Side-chain swaps in a nanobody against a PadR family regulator

The target is a PadR family transcriptional regulator from Gluconacetobacter: MDSNLVQFKKGVLELCVLALLARSDSYGYDIASRLSAAIDMGEGTIYPLMRRMQKDGLVSTYLVESSSGPPRKYYRLTEGGRKNLNDQKSAWTDFTRAVAAILDLDLEKTS

The starting binder is a nanobody: EVQLVESGGGLVQPGGSLRLSCAASGFSISDYFMGWFRQAPGQEREFVAAINPNEETTDYSDSAEGRFTISRDNAKNTVYLQMNSLKPEDTGVYFCARAFRFLLLWHPTVWGQGTQVTVSS

The predicted pose of the binder on its target:
């Protein structure tokens, strides 16, 4: 139960990270904070996921200097990450639409 | 047009080696996960190996790990599968695929036509 739910959430989190970065490059703490709050997952899971995504070539990082502290690590979507996001969004849309139809849920509302 | 063309299959004795090649056209392999799948007669296609878009991170099935190596040459837009210590159960048609990762699983979107690998004494 809990182990299978954790794996499912990890797969969804990858999609969510890609989607956030498609909107703008983001400071890693902000990504982790937003996803931890939205998807009840510990930050101890989110940071290793982002590191794996970097190793897989889906995201890259760079440092941004701060006037009042150490540089911040920002994440950016790579071209490979963008293409993977497009495929993942399409698969998610098809999957959730099919499940919603079976569950008799109303998906006419826009997101 | 997006295409994948496999080559390098053939007949080999148990314990032998083969190197499969997959030439891609119509897209850059450096932007995608690429993988190999295989199909024995009467069976579904099964995952063999995958390689990430632009790094050396790889994933292998239990039956392939330790014996097979996936690699890429981005300059030639080509993916390889080095198969060592071949066994009769490795016999099948090997397909190259462009894929994406979704819910931590591999989902092929483009398939090659396959190359036959036969391992028999």
């Amino acid at each position: 139960m809990d182990s299978n739910l954790v794996q499912f959430k990890k797969g969804v989190l990858e999609l969510c990270v890609l989607a956030l970065l498609a909107r703008s490059d983001s400071y890693g703490y902000d990504i982790a904070s937003r996803l931890s709050a939205a998807i009840d997952m510990g930050e101890g899971t989110i940071y290793p996921l982002m590191r794996r995504m970097q190793k897989d070539g889906l995201v890259s990082t760079y440092l941004v200097e701060s006037s009042s502290g150490p540089p911040r690590k920002y994440y950016r979507l790579t071209e490979g990450g963008r293409k993977n996001l497009n495929d993942q969004k399409s698969a998610w849309t098809d999957f959730t639409r099919a499940v919603a139809a079976i569950l008799d849920l109303d998906l006419e509302k826009t997101s | 047009e997006v295409q994948l063309v496999e080559s390098g299959g053939g007949l080999v004795q148990p314990g032998g080696s083969l190197r499969l090649s997959c030439a891609a056209s119509g897209f850059s392999i450096s932007d995608y996960f690429m993988g190999w799948f295989r199909q024995a007669p009467g069976q579904e296609r099964e995952f063999v190996a995958a390689i990430n878009p632009n790094e050396e991170t790889t994933d292998y099935s239990d039956s392939a790990e330790g014996r097979f190596t996936i690699s890429r040459d981005n300059a030639k837009n080509t993916v390889y599968l080095q198969m060592n210590s071949l066994k009769p159960e490795d016999t099948g048609v090997y397909f190259c695929a462009r894929a994406f990762r979704f819910l931590l699983l591999w989902h092929p979107t483009v398939w090659g036509q396959g190359t036959q690998v036969t391992v028999s004494s």

The site is mostly helical. The binder's CDR1 and CDR2 loops meet the target around K55, D56, L58 and K83, while CDR3 lies against F8, G11 and the stretch from D87 to W92. Numbering is sequential along each chain, with no antibody scheme. All structures and outcomes here are computed predictions about the interface, not measurements. Each round makes one swap in the parent sequence, the best design so far.

1. Problem: Is N54->K in CDR2 harmful or helpful to the complex? Solution: Neither; it is predicted to be roughly neutral. Asparagine only grazes the target's D56 and G57. The longer lysine rests against both, with no evident benefit, so the parent sequence stays.

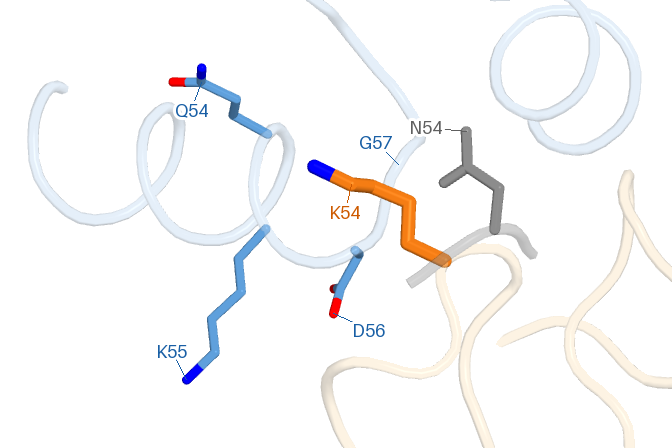
N54->K beside target Q54, K55, D56 and G57, with the old side chain gray, the new one orange and target residues blue. In every panel, a dashed line is a polar contact in that particular model; the discussion ignores those that don't recur across predictions.

2. Problem: Should we worry about what D31->Y in CDR1 does to binding? Solution: No, predicted binding is about the same. Aspartate forms a salt bridge with target K83, whereas tyrosine lies across E79, G80 and K83. Broader packing may offset the lost charge pair. The binder keeps D31.

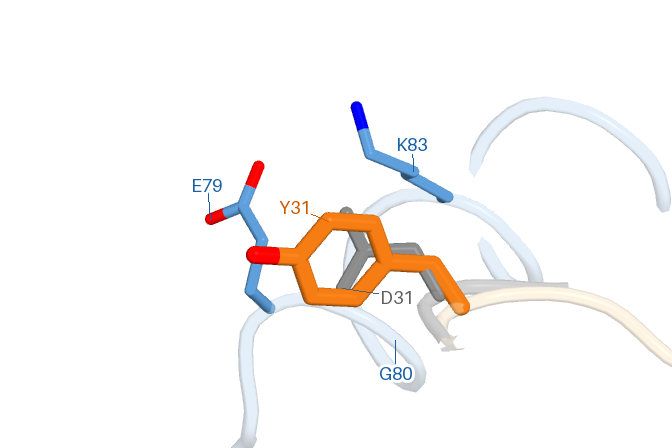
D31->Y beside target E79, G80 and K83.

3. Problem: Does N54->S strengthen, weaken or preserve binding? Solution: It preserves it, by this prediction. Serine replaces glancing contacts with hydrogen bonds to the target backbone at K55 and D56. These may merely replace bonds to water, and the swap is not kept.

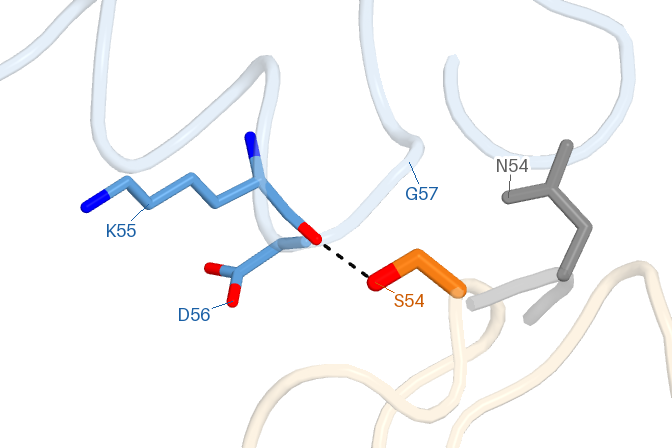
N54->S beside target K55, D56 and G57.

4. Problem: Does the nanobody bind better with F102->W in CDR3? Solution: No, it is predicted to bind worse. Phenylalanine sits against target Q88, A91 and W92. Tryptophan keeps only W92 of these and reaches G11, hydrogen bonding to its backbone, while binder L104 loses its G11 contact. The larger ring seems to fit less well.

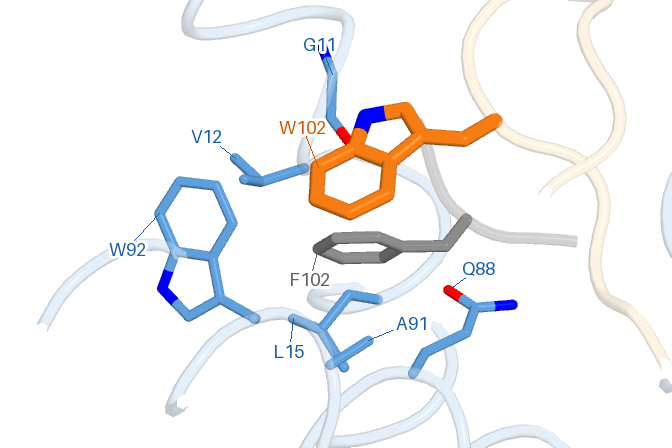
F102->W among target G11, Q88, A91 and W92.

5. Problem: Is F102->I harmful or helpful? Solution: Very harmful, by prediction. The variant cannot be placed reliably on the target, so its contacts are unknown. A branched side chain may be a poor substitute for a flat ring against target Q88, A91 and W92.

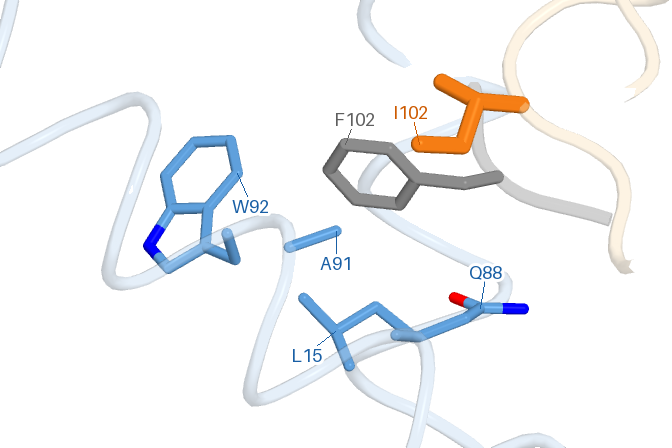
F102->I laid onto the earlier design's pose, near target L15, Q88, A91 and W92.

6. Problem: Is F100->E in CDR3 any cause for concern? Solution: Yes, binding is predicted to worsen greatly. Phenylalanine covers target D87, Q88 and A91, and with glutamate no trustworthy arrangement emerges. Losing the ring and bringing a negative charge near D87 could both contribute.

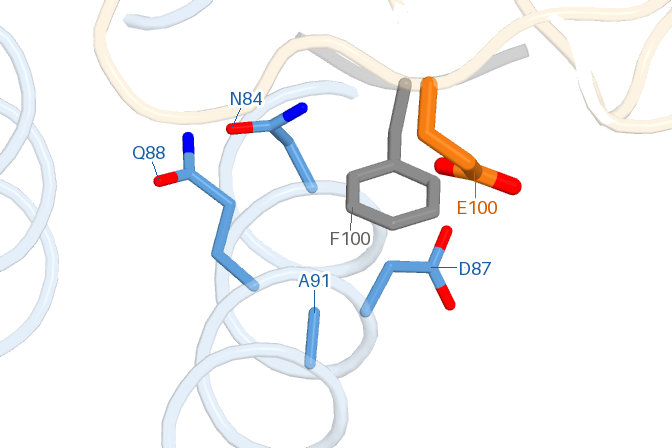
F100->E beside target N84, D87, Q88 and A91.

7. Problem: What is the best estimate for F102->N: stronger, weaker or unchanged binding? Solution: Weaker, as modelled. Asparagine gives up the ring's packing on target Q88, A91 and W92 and hydrogen bonds to the G11 backbone. Neighbouring CDR3 contacts also fall away, and a new salt bridge from binder R98 to target D87 apparently cannot compensate.

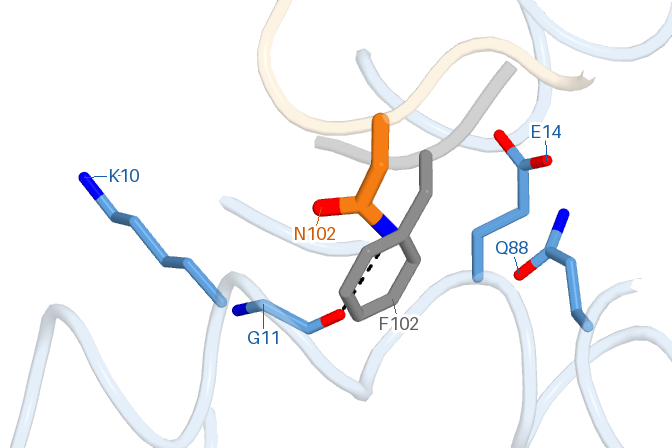
F102->N with the old binder laid onto the new pose, near target K10, G11, E14 and Q88.

8. Problem: Does the nanobody bind better with P53->I in CDR2? Solution: Yes, predicted binding improves. Proline only brushes target D56 and L58. Isoleucine settles against G57 and G80 and makes a hydrogen bond with D56, backbone to backbone. Removing proline frees an amide and lets the loop adjust, which may permit that bond, while the glycines leave room for a nonpolar side chain. I53 joins the parent sequence.

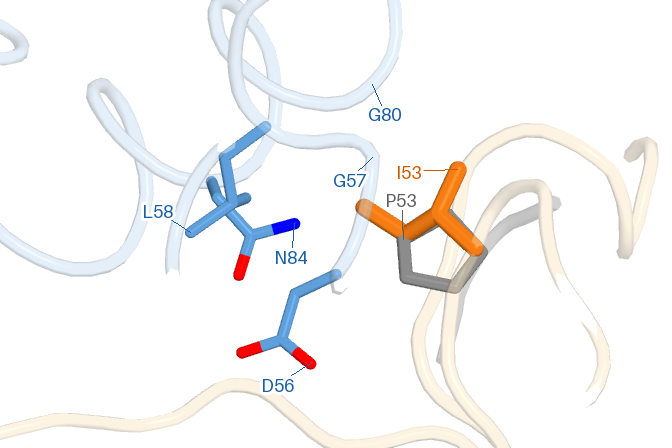
P53->I among target D56, G57, L58 and G80.

9. Problem: Is N54->R harmful or helpful? Solution: Harmful, by prediction. In this parent sequence asparagine rests on target G57. Arginine keeps that contact and adds D56, so the contacts do not explain the decline. N54 stays.

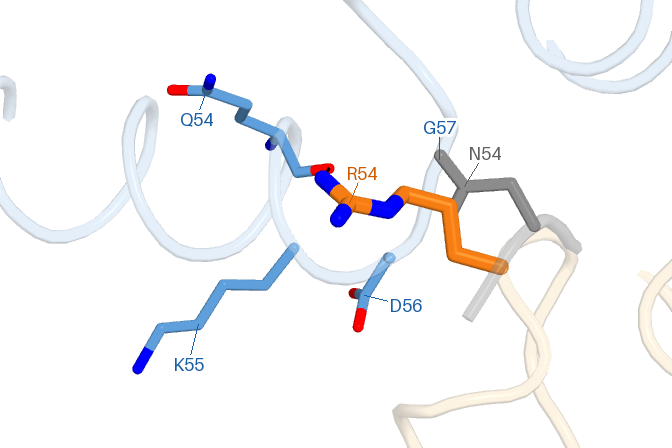
N54->R beside target Q54, K55, D56 and G57.

10. Problem: Should we worry about I53->D? Solution: Yes, predicted binding is far worse. The variant has no dependable placement on the target. Aspartate puts a charge where isoleucine meets target G57 and G80, close to the acidic D56, so burial and repulsion are plausible costs.

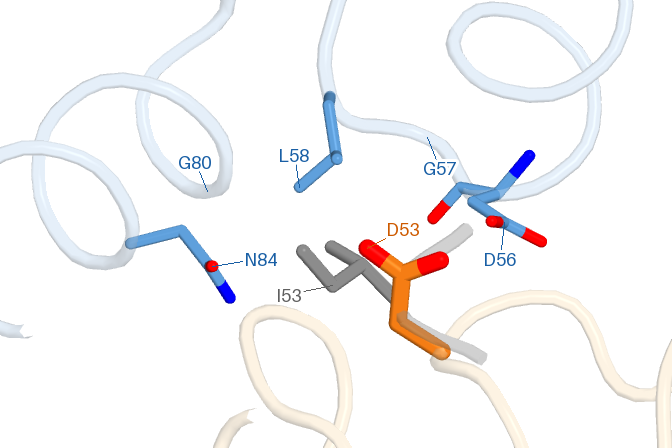
I53->D among target D56, G57, L58 and G80.

11. Problem: Does F100->N strengthen, weaken or preserve binding? Solution: It weakens it greatly, by this prediction. The ring's packing on target D87, Q88 and A91 gives way to faint contact with N84, D87 and Q88, and binder F102 loses Q88. Since an uncharged replacement also fares badly, the missing ring probably explains much of round 6 too.

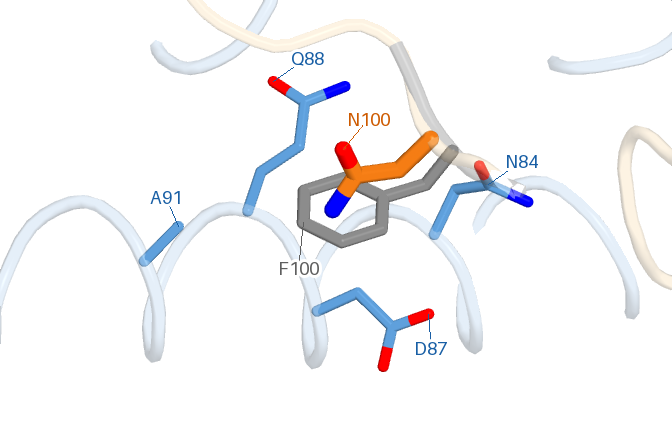
F100->N beside target N84, D87, Q88 and A91.

12. Problem: Does the nanobody bind better with N52->S in CDR2? Solution: Yes, it is predicted to. Serine stays against target D56 but loses asparagine's hydrogen bond to the K55 backbone. Meanwhile, binder T57 meets K55 and hydrogen bonds to D56, and binder D31 reaches target E79. The smaller side chain may let its neighbours settle closer. S52 is carried forward.

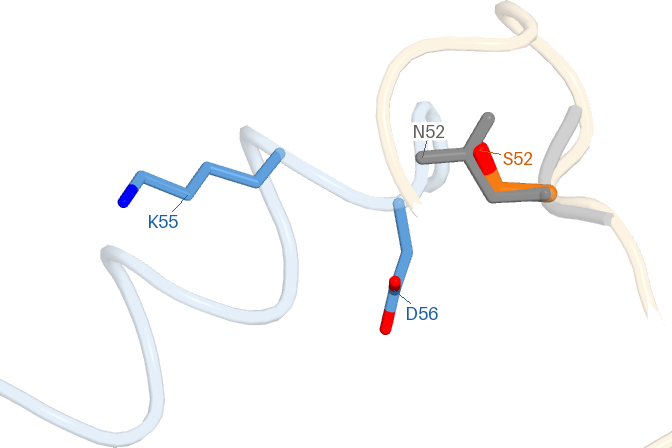
N52->S beside target K55 and D56.

13. Problem: Is L103->R in CDR3 harmful or helpful? Solution: Harmful, as modelled. Both side chains touch target F8 and G11, so the contacts alone give no reason. This nonpolar patch probably suits leucine better than a charged group, and L103 stays.

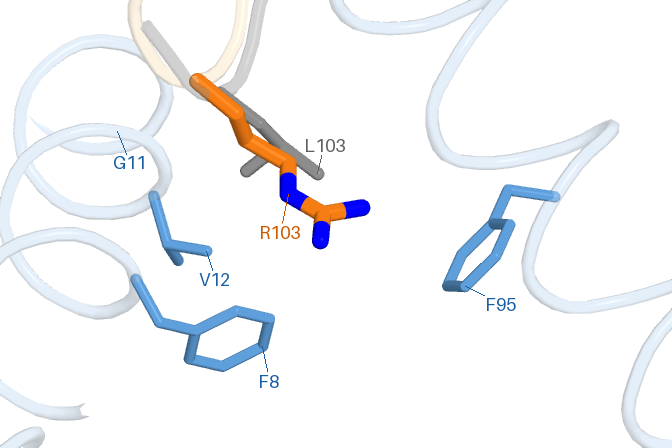
L103->R among target F8, G11, V12 and F95.

14. Problem: Is L104->S in CDR3 any cause for concern? Solution: No, it leaves predicted binding about the same. Leucine lies against target Q7 and G11, while serine touches Q7 and hydrogen bonds to its side chain and backbone. The trade looks even, and the parent sequence keeps leucine.

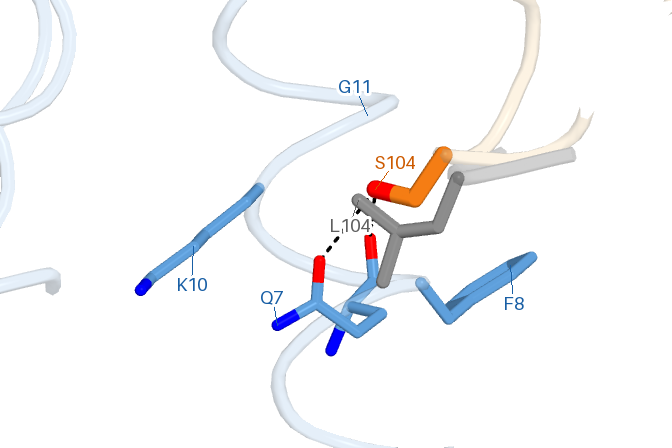
L104->S beside target Q7, F8, K10 and G11.

15. Problem: What is the best estimate for A99->L in CDR3: stronger, weaker or unchanged binding? Solution: Stronger, by this prediction. Neither residue touches the target consistently, and binder L104 loses its contact with target Q7, so the contacts leave the gain unexplained. Leucine might support the loop's shape from within. L99 joins the parent sequence.

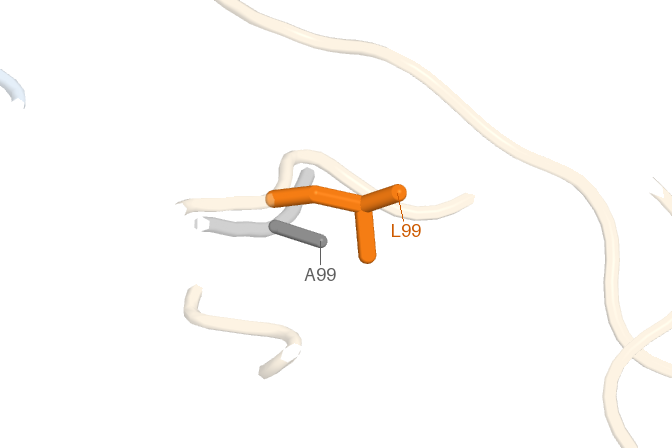
A99->L, with no target residue close enough to be drawn.

16. Problem: Does the nanobody bind better with F33->W in CDR1? Solution: No, predicted binding is worse. Phenylalanine touches target D56 and L58, but tryptophan touches only D56. Binder I53 also loses L58, and binder R101 loses its salt bridge to target E14, suggesting that the extra bulk disturbs the wider fit. F33 stays.

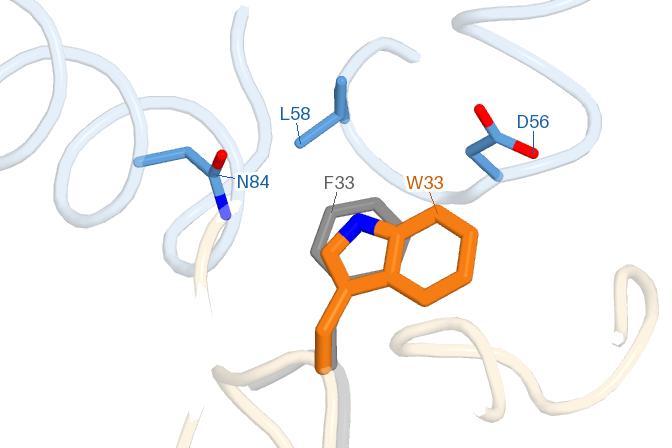
F33->W beside target D56, L58 and N84.

17. Problem: Is F102->V harmful or helpful? Solution: Harmful, by prediction. Valine keeps target Q88 but loses A91 and W92, probably because it is too short to span the surface that the ring covers. F102 stays.

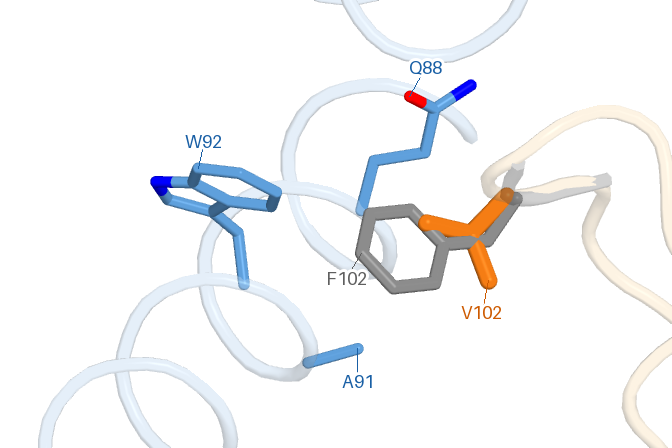
F102->V beside target Q88, A91 and W92.

The best design carries N52->S + P53->I + A99->L and ranks far above the start, with a confidently predicted interface: EVQLVESGGGLVQPGGSLRLSCAASGFSISDYFMGWFRQAPGQEREFVAAISINEETTDYSDSAEGRFTISRDNAKNTVYLQMNSLKPEDTGVYFCARLFRFLLLWHPTVWGQGTQVTVSS

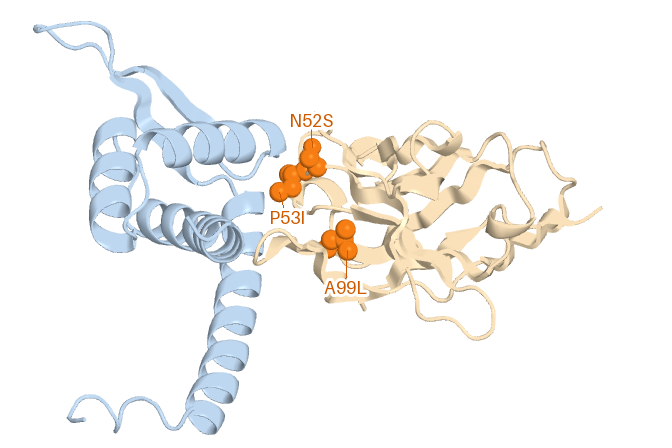
The final complex, with the target pale blue, the binder pale orange and side chains that differ from the start as orange spheres.

What does this target want from a binder? In CDR3, the predictions favor phenylalanine at both 100 and 102, against the target's helical surface from D87 to W92, and leucine at 103, against target F8 and G11. Binder R101 forms salt bridges with target E14 and D56, though no round tests it. Leucine is preferred to alanine at 99, despite making no steady contact.

Around target K55 to L58, the predictions favor a small serine at binder position 52, a nonpolar isoleucine at 53 and phenylalanine at 33. Binder positions 31 and 104 tolerate the swaps tried, and 54 accepts lysine or serine alongside P53, although arginine does worse alongside I53. The predictions argue against tryptophan at 33 or 102, aspartate at 53, arginine at 103, and giving up either CDR3 ring for a smaller or polar side chain.